# A nanobody against a Rhodospirillales glutathione transferase

Target, glutathione transferase from Rhodospirillales: MTDLQLSGPINGTHVVAARLACEEKGLSFAFEEPDLLKAGGFRLNDLLSYLCERQPTLTHQGLMLFDLEAILRYLDEAFPGPILQPEKARERALMTQIMAVIRQHLCPSAVSVVIGQRLFTPFLGGAMDLAPVTRILPAMRDTLYAIEQLSLLCHDGERSDFLVGGDVTLADIMLLPIAGYLMVTPEGREAIHASTRLARWWVVASRRAAWARAKPPLLAGRDGGMR

Starting nanobody, numbered sequentially along the chain: AVQLQASGGGFVQPGGSLRLSCAASGDKVSDADMGWFRQAPGKEREFVSYISADVDYTYYEDSVKGRFTISRDNSKNTVYLQMNSLRAEDTATYYCAATFFTGPGRFEEGYQFWGQGTQVTVSS

Backbone model:
Amino acid sequence: MTDLQLSGPINGTHVVAARLACEEKGLSFAFEEPDLLKAGGFRLNDLLSYLCERQPTLTHQGLMLFDLEAILRYLDEAFPGPILQPEKARERALMTQIMAVIRQHLCPSAVSVVIGQRLFTPFLGGAMDLAPVTRILPAMRDTLYAIEQLSLLCHDGERSDFLVGGDVTLADIMLLPIAGYLMVTPEGREAIHASTRLARWWVVASRRAAWARAKPPLLAGRDGGMR
Amino acid sequence: AVQLQASGGGFVQPGGSLRLSCAASGDKVSDADMGWFRQAPGKEREFVSYISADVDYTYYEDSVKGRFTISRDNSKNTVYLQMNSLRAEDTATYYCAATFFTGPGRFEEGYQFWGQGTQVTVSS
Repeated sequence: MTDLQLSGPINGTHVVAARLACEEKGLSFAFEEPDLLKAGGFRLNDLLSYLCERQPTLTHQGLMLFDLEAILRYLDEAFPGPILQPEKARERALMTQIMAVIRQHLCPSAVSVVIGQRLFTPFLGGAMDLAPVTRILPAMRDTLYAIEQLSLLCHDGERSDFLVGGDVTLADIMLLPIAGYLMVTPEGREAIHASTRLARWWVVASRRAAWARAKPPLLAGRDGGMR
Repeated sequence: AVQLQASGGGFVQPGGSLRLSCAASGDKVSDADMGWFRQAPGKEREFVSYISADVDYTYYEDSVKGRFTISRDNSKNTVYLQMNSLRAEDTATYYCAATFFTGPGRFEEGYQFWGQGTQVTVSS
């Protein structure tokens, strides 16, 4: 327990998801950020790709994991605390399907393009390029719509505060960091507000204490001292 | 905590204009997401307009889009709702609300602090 360590870019959405899982489970962990952003000599696009795409690394008692989904499953299954996967196989399949849509379609559009240009490029000292952002918006909106529809199917159209079932799951944990960054961009805020389901989900999910503790510095530094 | 005081309501003829004010104290409107809501007698409270804490991102209920404008004056710590082309169905008590959480949009349960209402009556 005491030697659980996570590493990766602290502002990266995948790293935030792993930290959020720890917070939801009530786990203590050490965190290390490689000092690549200070080194110099790297091209802007290489640093941007690192922030957008780098998976976290977990080490625990000799085990080393390199993949976010592997890390999330391990954190949920190997440690005590609230269970983050539904008991029923049908609901776990739907959770995993939403997670796959996030990984395969939302990350390349929302993270690599919208969040990358609006937030990560200026953070790295570059000038944002809004042309790729404009071009990707239909694909990002289609992906958010797909997530909305998959979530509604999990609940037979009934209102729920969570993407799958009656409590937080790994699907919520994967979506929340991306949504957090999107909500501080004009394009992301518009896209989420256009979905009644996701807009309501955001209000509930962003109020969780685990999110307050897991927020990346890029989001926390903007409003954390004024509350 | 922030305290909100809504004002500027009154009587107006159809087609007229009013500007509502939401003056804040105890904290800065520049740090808060702000919304306007309204409630007509016998009806549920409904969303009107929203302005984000950071840059000027605004969002409107469809029935008021193009007629109402939300704005912020940080020097006066005040949020405004400019209401043009008023109609009888705009008659309601108008409430302003604030939160330091990001992005509540149209959902009233996402707002932490609420002003007292100001009455708007649109009648010939």

All structures and binding effects described here were computed, and none was measured in an experiment.

## The helical face and the CDR1 edge

The first candidate put leucine in place of the nanobody's Phe107, a CDR3 residue that lay against target Thr196, Ala199, Arg200 and Val203. It was predicted to bind far worse, and no reliable binding arrangement emerged. Leucine is hydrophobic too, but probably could not cover this helical patch as a broad ring did.

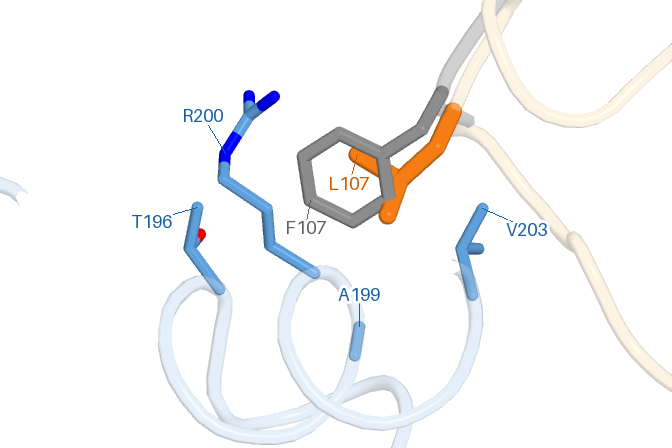
Leucine in place of Phe107 by target Thr196, Ala199, Arg200 and Val203, with the old side chain gray, the new one orange and target residues blue. Each close-up shows one of several predicted models, with close polar atoms joined by dashes; only those that persist from model to model count as bonds in the text.

Next came tyrosine in place of Asp27 and leucine in place of Asp31, two CDR1 positions without steady target contacts. The pair was computed to be highly unfavorable, leaving the nanobody's placement uncertain. Shedding negative charge near an arginine-rich site may have been responsible, though neither substitution was isolated.

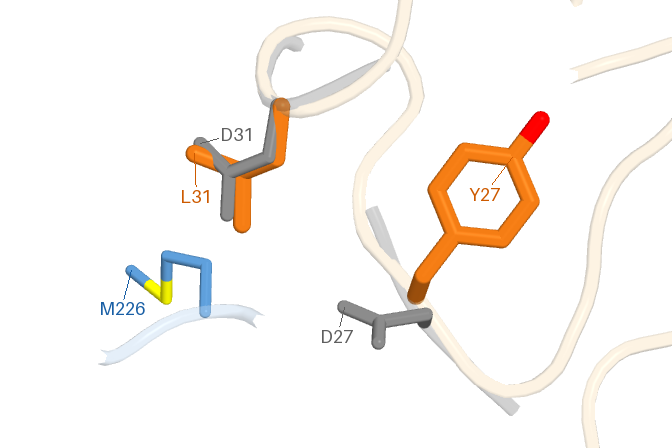
Tyrosine in place of Asp27 and leucine in place of Asp31, overlaid on the earlier pose with target Met226.

Glycine in place of Tyr57, whose CDR2 ring rested on target Arg189 and Glu190, was combined with asparagine in place of Phe107 at the helical patch. The candidate underperformed badly in silico and had no convincing pose. It had given up aromatic packing in two loops at once.

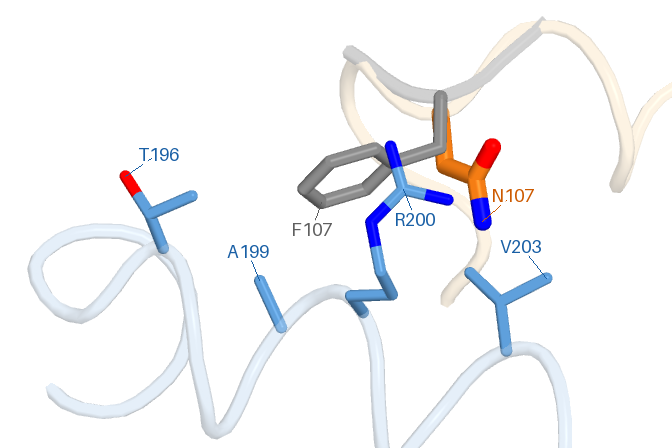
Asparagine in place of Phe107, overlaid on the earlier pose with target Thr196, Ala199, Arg200 and Val203.

Alanine in place of Tyr57 altered only the residue lying on target Arg189 and Glu190. The predicted effect was strongly negative, with no dependable complex. A methyl group presumably could not reach across those long side chains.

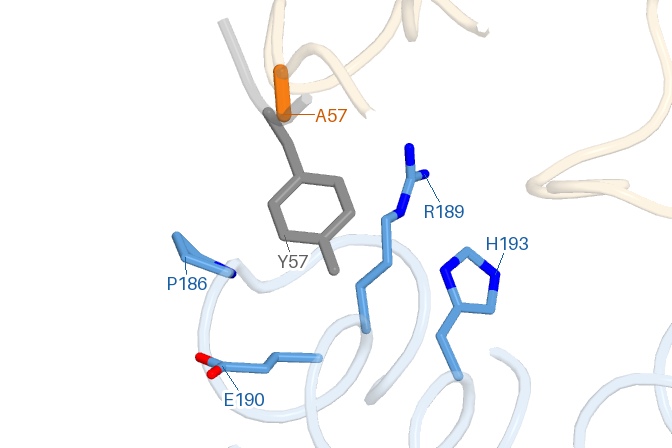
Alanine in place of Tyr57 by target Pro186, Arg189, Glu190 and His193.

In CDR3, asparagine took the place of Phe100, which had leaned on Arg227 at the target's C-terminus. Predicted binding was essentially unchanged, and the start remained the running best. Asn100 only grazed target Arg222, Gly225 and Met226. Gains elsewhere may have compensated: binder Asp33 formed a salt bridge with target Arg222, while binder Tyr57 and Phe101 met target His193 and Gly224, respectively.

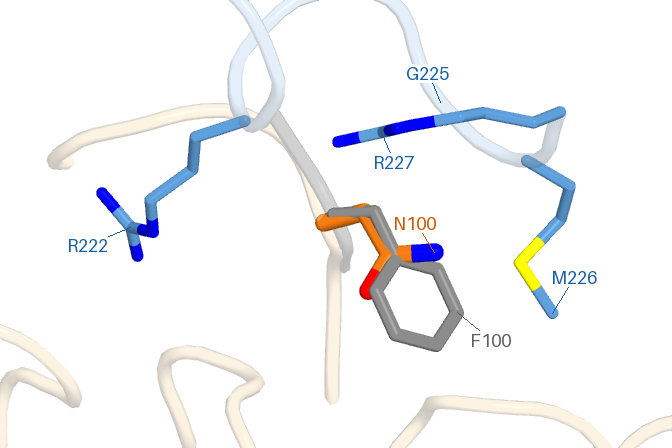
Asparagine in place of Phe100 by target Arg222, Gly225, Met226 and Arg227.

Histidine in place of Tyr57 presented a different ring to target Arg189 and Glu190. The modelled interface deteriorated sharply, and the pose became uncertain. Taken with alanine, this suggested that the position needed tyrosine's size or its hydroxyl.

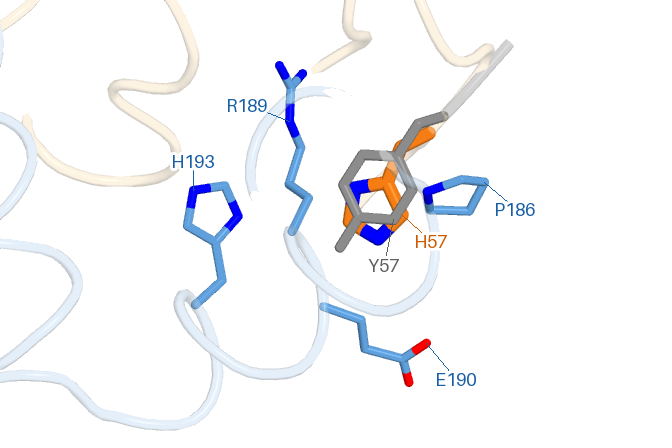
Histidine in place of Tyr57 by target Pro186, Arg189, Glu190 and His193.

Lysine in place of Asp27 reversed a CDR1 charge that had no regular partner on the target. This candidate was predicted to bind much worse and could not be placed reliably. No lost contact explained that, although repulsion from the target's arginines was plausible.

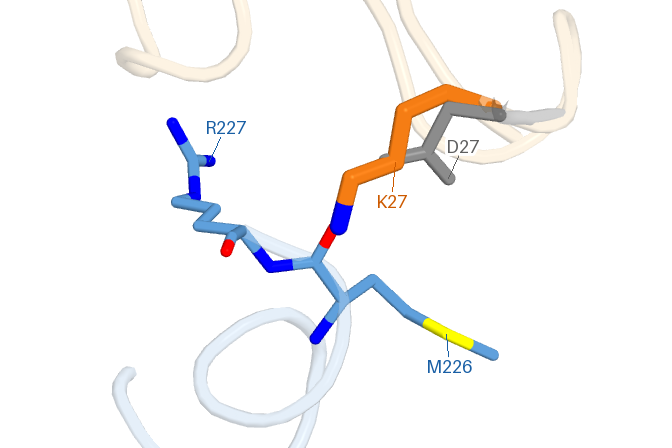
Lysine in place of Asp27, overlaid on the earlier pose with target Met226 and Arg227.

## CDR3 from target Arg207 to the tail

Aspartate went in place of Gln112, a CDR3 residue with no lasting target contact. The substitution was computed to be favorable and gave a new running best. Asp112 formed a salt bridge with target Arg207, which also gained a hydrogen bond from binder Thr99. The carboxylate probably both complemented the arginine's charge and held it in position.

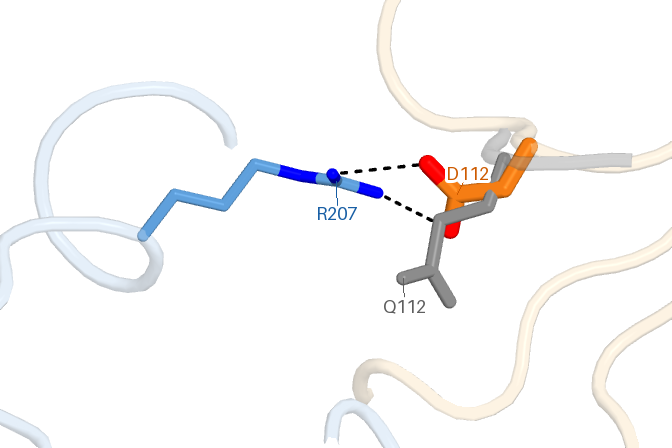
Aspartate in place of Gln112 by target Arg207.

On that background, asparagine in place of Phe100 was paired with proline in place of Arg106. Phe100 had packed against target Gly224 and Arg227, with a backbone hydrogen bond to the glycine. Arg106 had rested on target Thr196 and hydrogen-bonded to it and to the His193 backbone. The pair outperformed the running best in silico, and both were carried forward.

The contacts did not explain why. Asn100 merely brushed the target's tail, Pro106 had no steady partner, and binder Asp27 and Asp31 let go of target Arg227. Binder Thr102 also lost its packing on target Trp202. Proline may have stiffened CDR3 in a useful shape, but it was never tested alone.

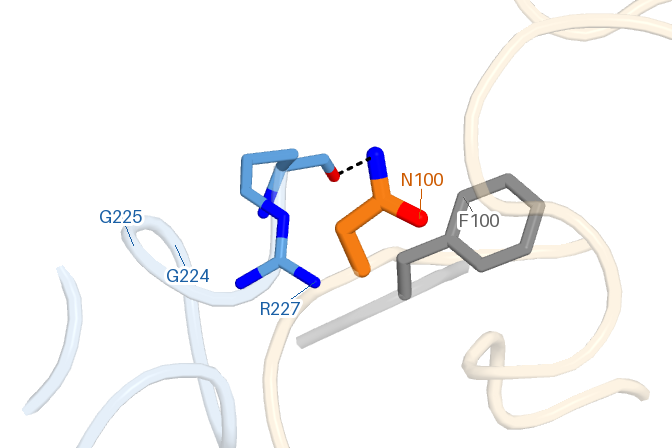
Asparagine in place of Phe100 by target Gly224, Gly225 and Arg227.

## Around target Arg189 and His193

Serine was then put in place of CDR3's Gly103, which lightly touched target Met183, Arg189, His193, Trp202 and Val203. The modelled interface deteriorated greatly. Ser103 made hydrogen bonds with target Met183, Arg189 and Trp202, but Arg189 lost its salt bridge to binder Asp33 and its hydrogen bond to binder Tyr50. Even a small side chain seemed to disrupt a network worth more than the bonds it added.

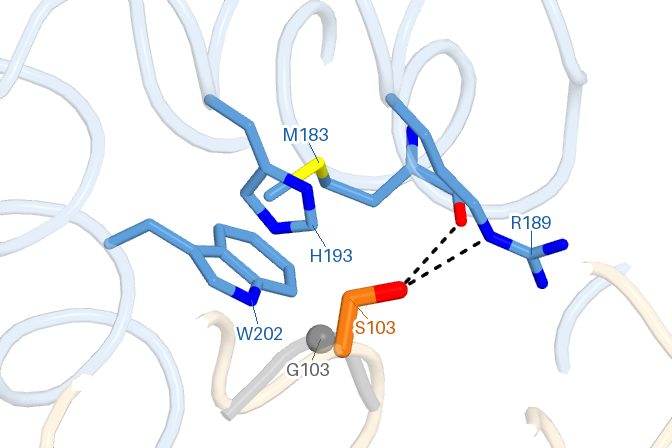
Serine in place of Gly103 by target Met183, Arg189, His193 and Trp202.

Another candidate had serine in place of Asp54, CDR2's salt-bridge partner for target Arg222, and arginine in place of Gly105, which skimmed target His193. Its predicted effect was severely negative, and no trustworthy pose remained. Removing an acid, adding a bulky cation, or both could have been to blame.

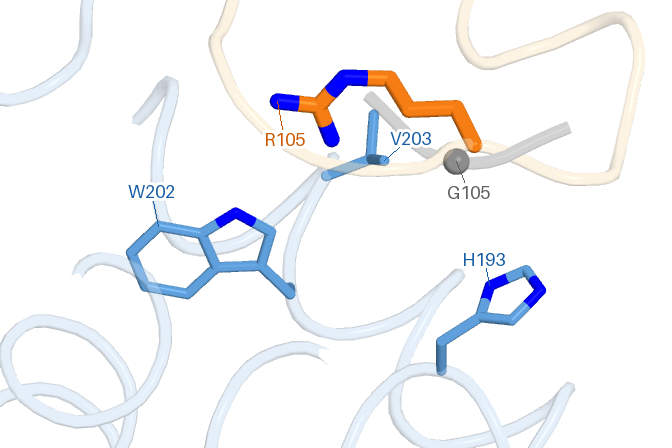
Arginine in place of Gly105 by target His193, Trp202 and Val203.

Glutamine in place of Ser52 lengthened a CDR2 side chain that hydrogen-bonded to target Arg189. It underperformed the running best by a wide margin in silico. Gln52 kept that bond, but binder Asp33 lost its bridge to the arginine, and binder Val55 and Tyr57 came off target Pro186 and Glu190, respectively. The extra length likely crowded its neighbors.

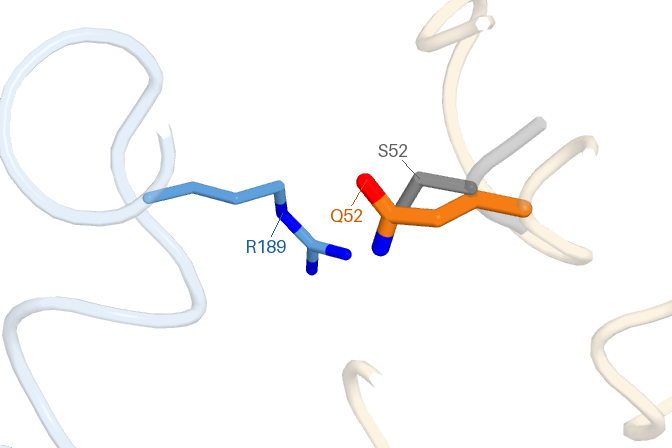
Glutamine in place of Ser52 by target Arg189.

## The target's tail and the middle of CDR3

Tryptophan was tried in place of Asn100, which lay loosely beside target Arg222, Asp223 and Gly224. The computed effect was neutral, so asparagine stayed. Trp100 packed against target Gly224 and Arg227, and binder Asp27 regained its bridge to Arg227, while binder Glu109 lost one to target Arg159. As with phenylalanine, a ring here appeared to bring no net benefit.

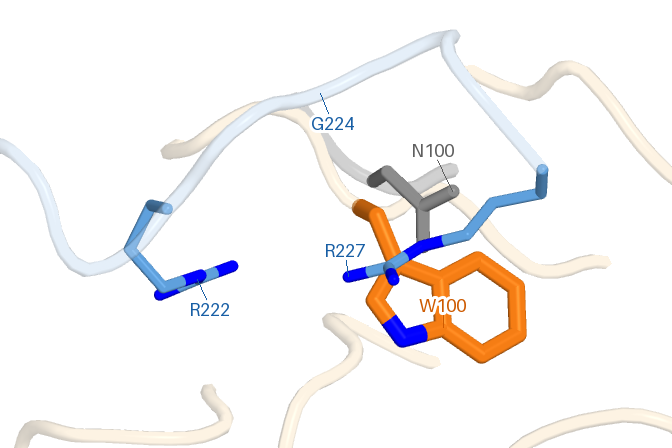
Tryptophan in place of Asn100 by target Arg222, Gly224 and Arg227.

Tyrosine in place of Phe101 added a hydroxyl to a CDR3 ring resting on target Arg207 and Gly224. The modelled interface improved, making this the running best. Tyr101 stayed on Arg207 and now met target Gly225 and Met226. Target Arg227 gained hydrogen bonds with binder Thr102 and the Asp31 backbone, plus a salt bridge with binder Asp33. No hydrogen bond to the target appeared for the hydroxyl, so it may have acted by resettling the tail.

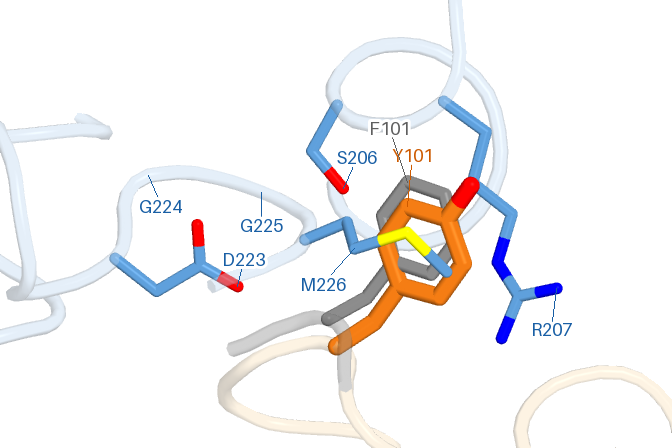
Tyrosine in place of Phe101 by target Ser206, Arg207 and Asp223 through Met226.

Isoleucine in place of CDR1's Lys28, which hydrogen-bonded to the backbone of target Arg227, came with histidine in place of Gly103, near target Arg189 and His193. The combination was computed to be very unfavorable and lacked a credible pose. Crowding at position 103 would fit the serine result, though losing the lysine may also have mattered.

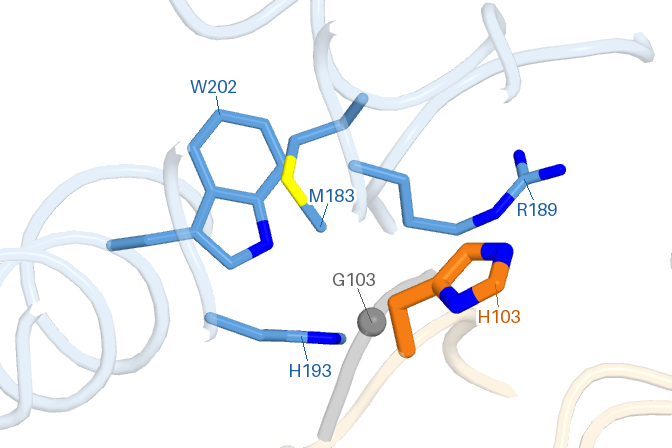
Histidine in place of Gly103 by target Met183, Arg189, His193 and Trp202.

Leucine in place of Pro104, which just reached target Val203, accompanied asparagine in place of Phe107, then seated on target Thr196, Ala199 and Arg200. This candidate was predicted to bind far worse, with its position unresolved. That matched every other removal of the ring, although a looser loop could have contributed.

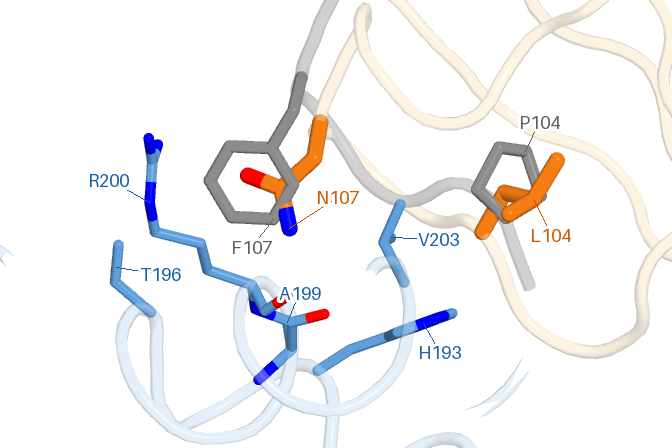
Leucine in place of Pro104 and asparagine in place of Phe107 by target His193, Thr196, Ala199, Arg200 and Val203.

## The interface as a whole

The best design carried Asn100, Tyr101, Pro106 and Asp112. It was predicted to bind far better than the start, with a confidently modelled interface.

Its sequence: AVQLQASGGGFVQPGGSLRLSCAASGDKVSDADMGWFRQAPGKEREFVSYISADVDYTYYEDSVKGRFTISRDNSKNTVYLQMNSLRAEDTATYYCAATNYTGPGPFEEGYDFWGQGTQVTVSS

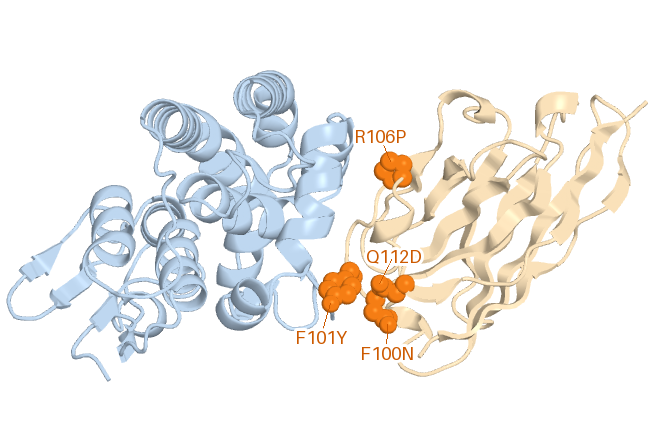
The final complex, with the target pale blue, the binder pale orange and side chains that differ from the start as orange spheres.

The predictions favored a binder that met this target's arginines with acids: Asp33 and Asp54 for target Arg189 and Arg227, Glu109 for target Arg200, and Asp112 for target Arg207. They also favored broad aromatic rings, with Tyr57 over target Arg189, Glu190 and His193, Phe107 on the helical patch, and Tyr101 between target Arg207 and the tail. Near target Arg189 they preferred the binder's small Ser52 and Gly103, whereas position 100 accepted either asparagine or a large ring. The changes they disfavored were shrinking Tyr57 or Phe107, trading away CDR1's negative charge, and adding bulk around target Arg189, even when that bulk made new contacts.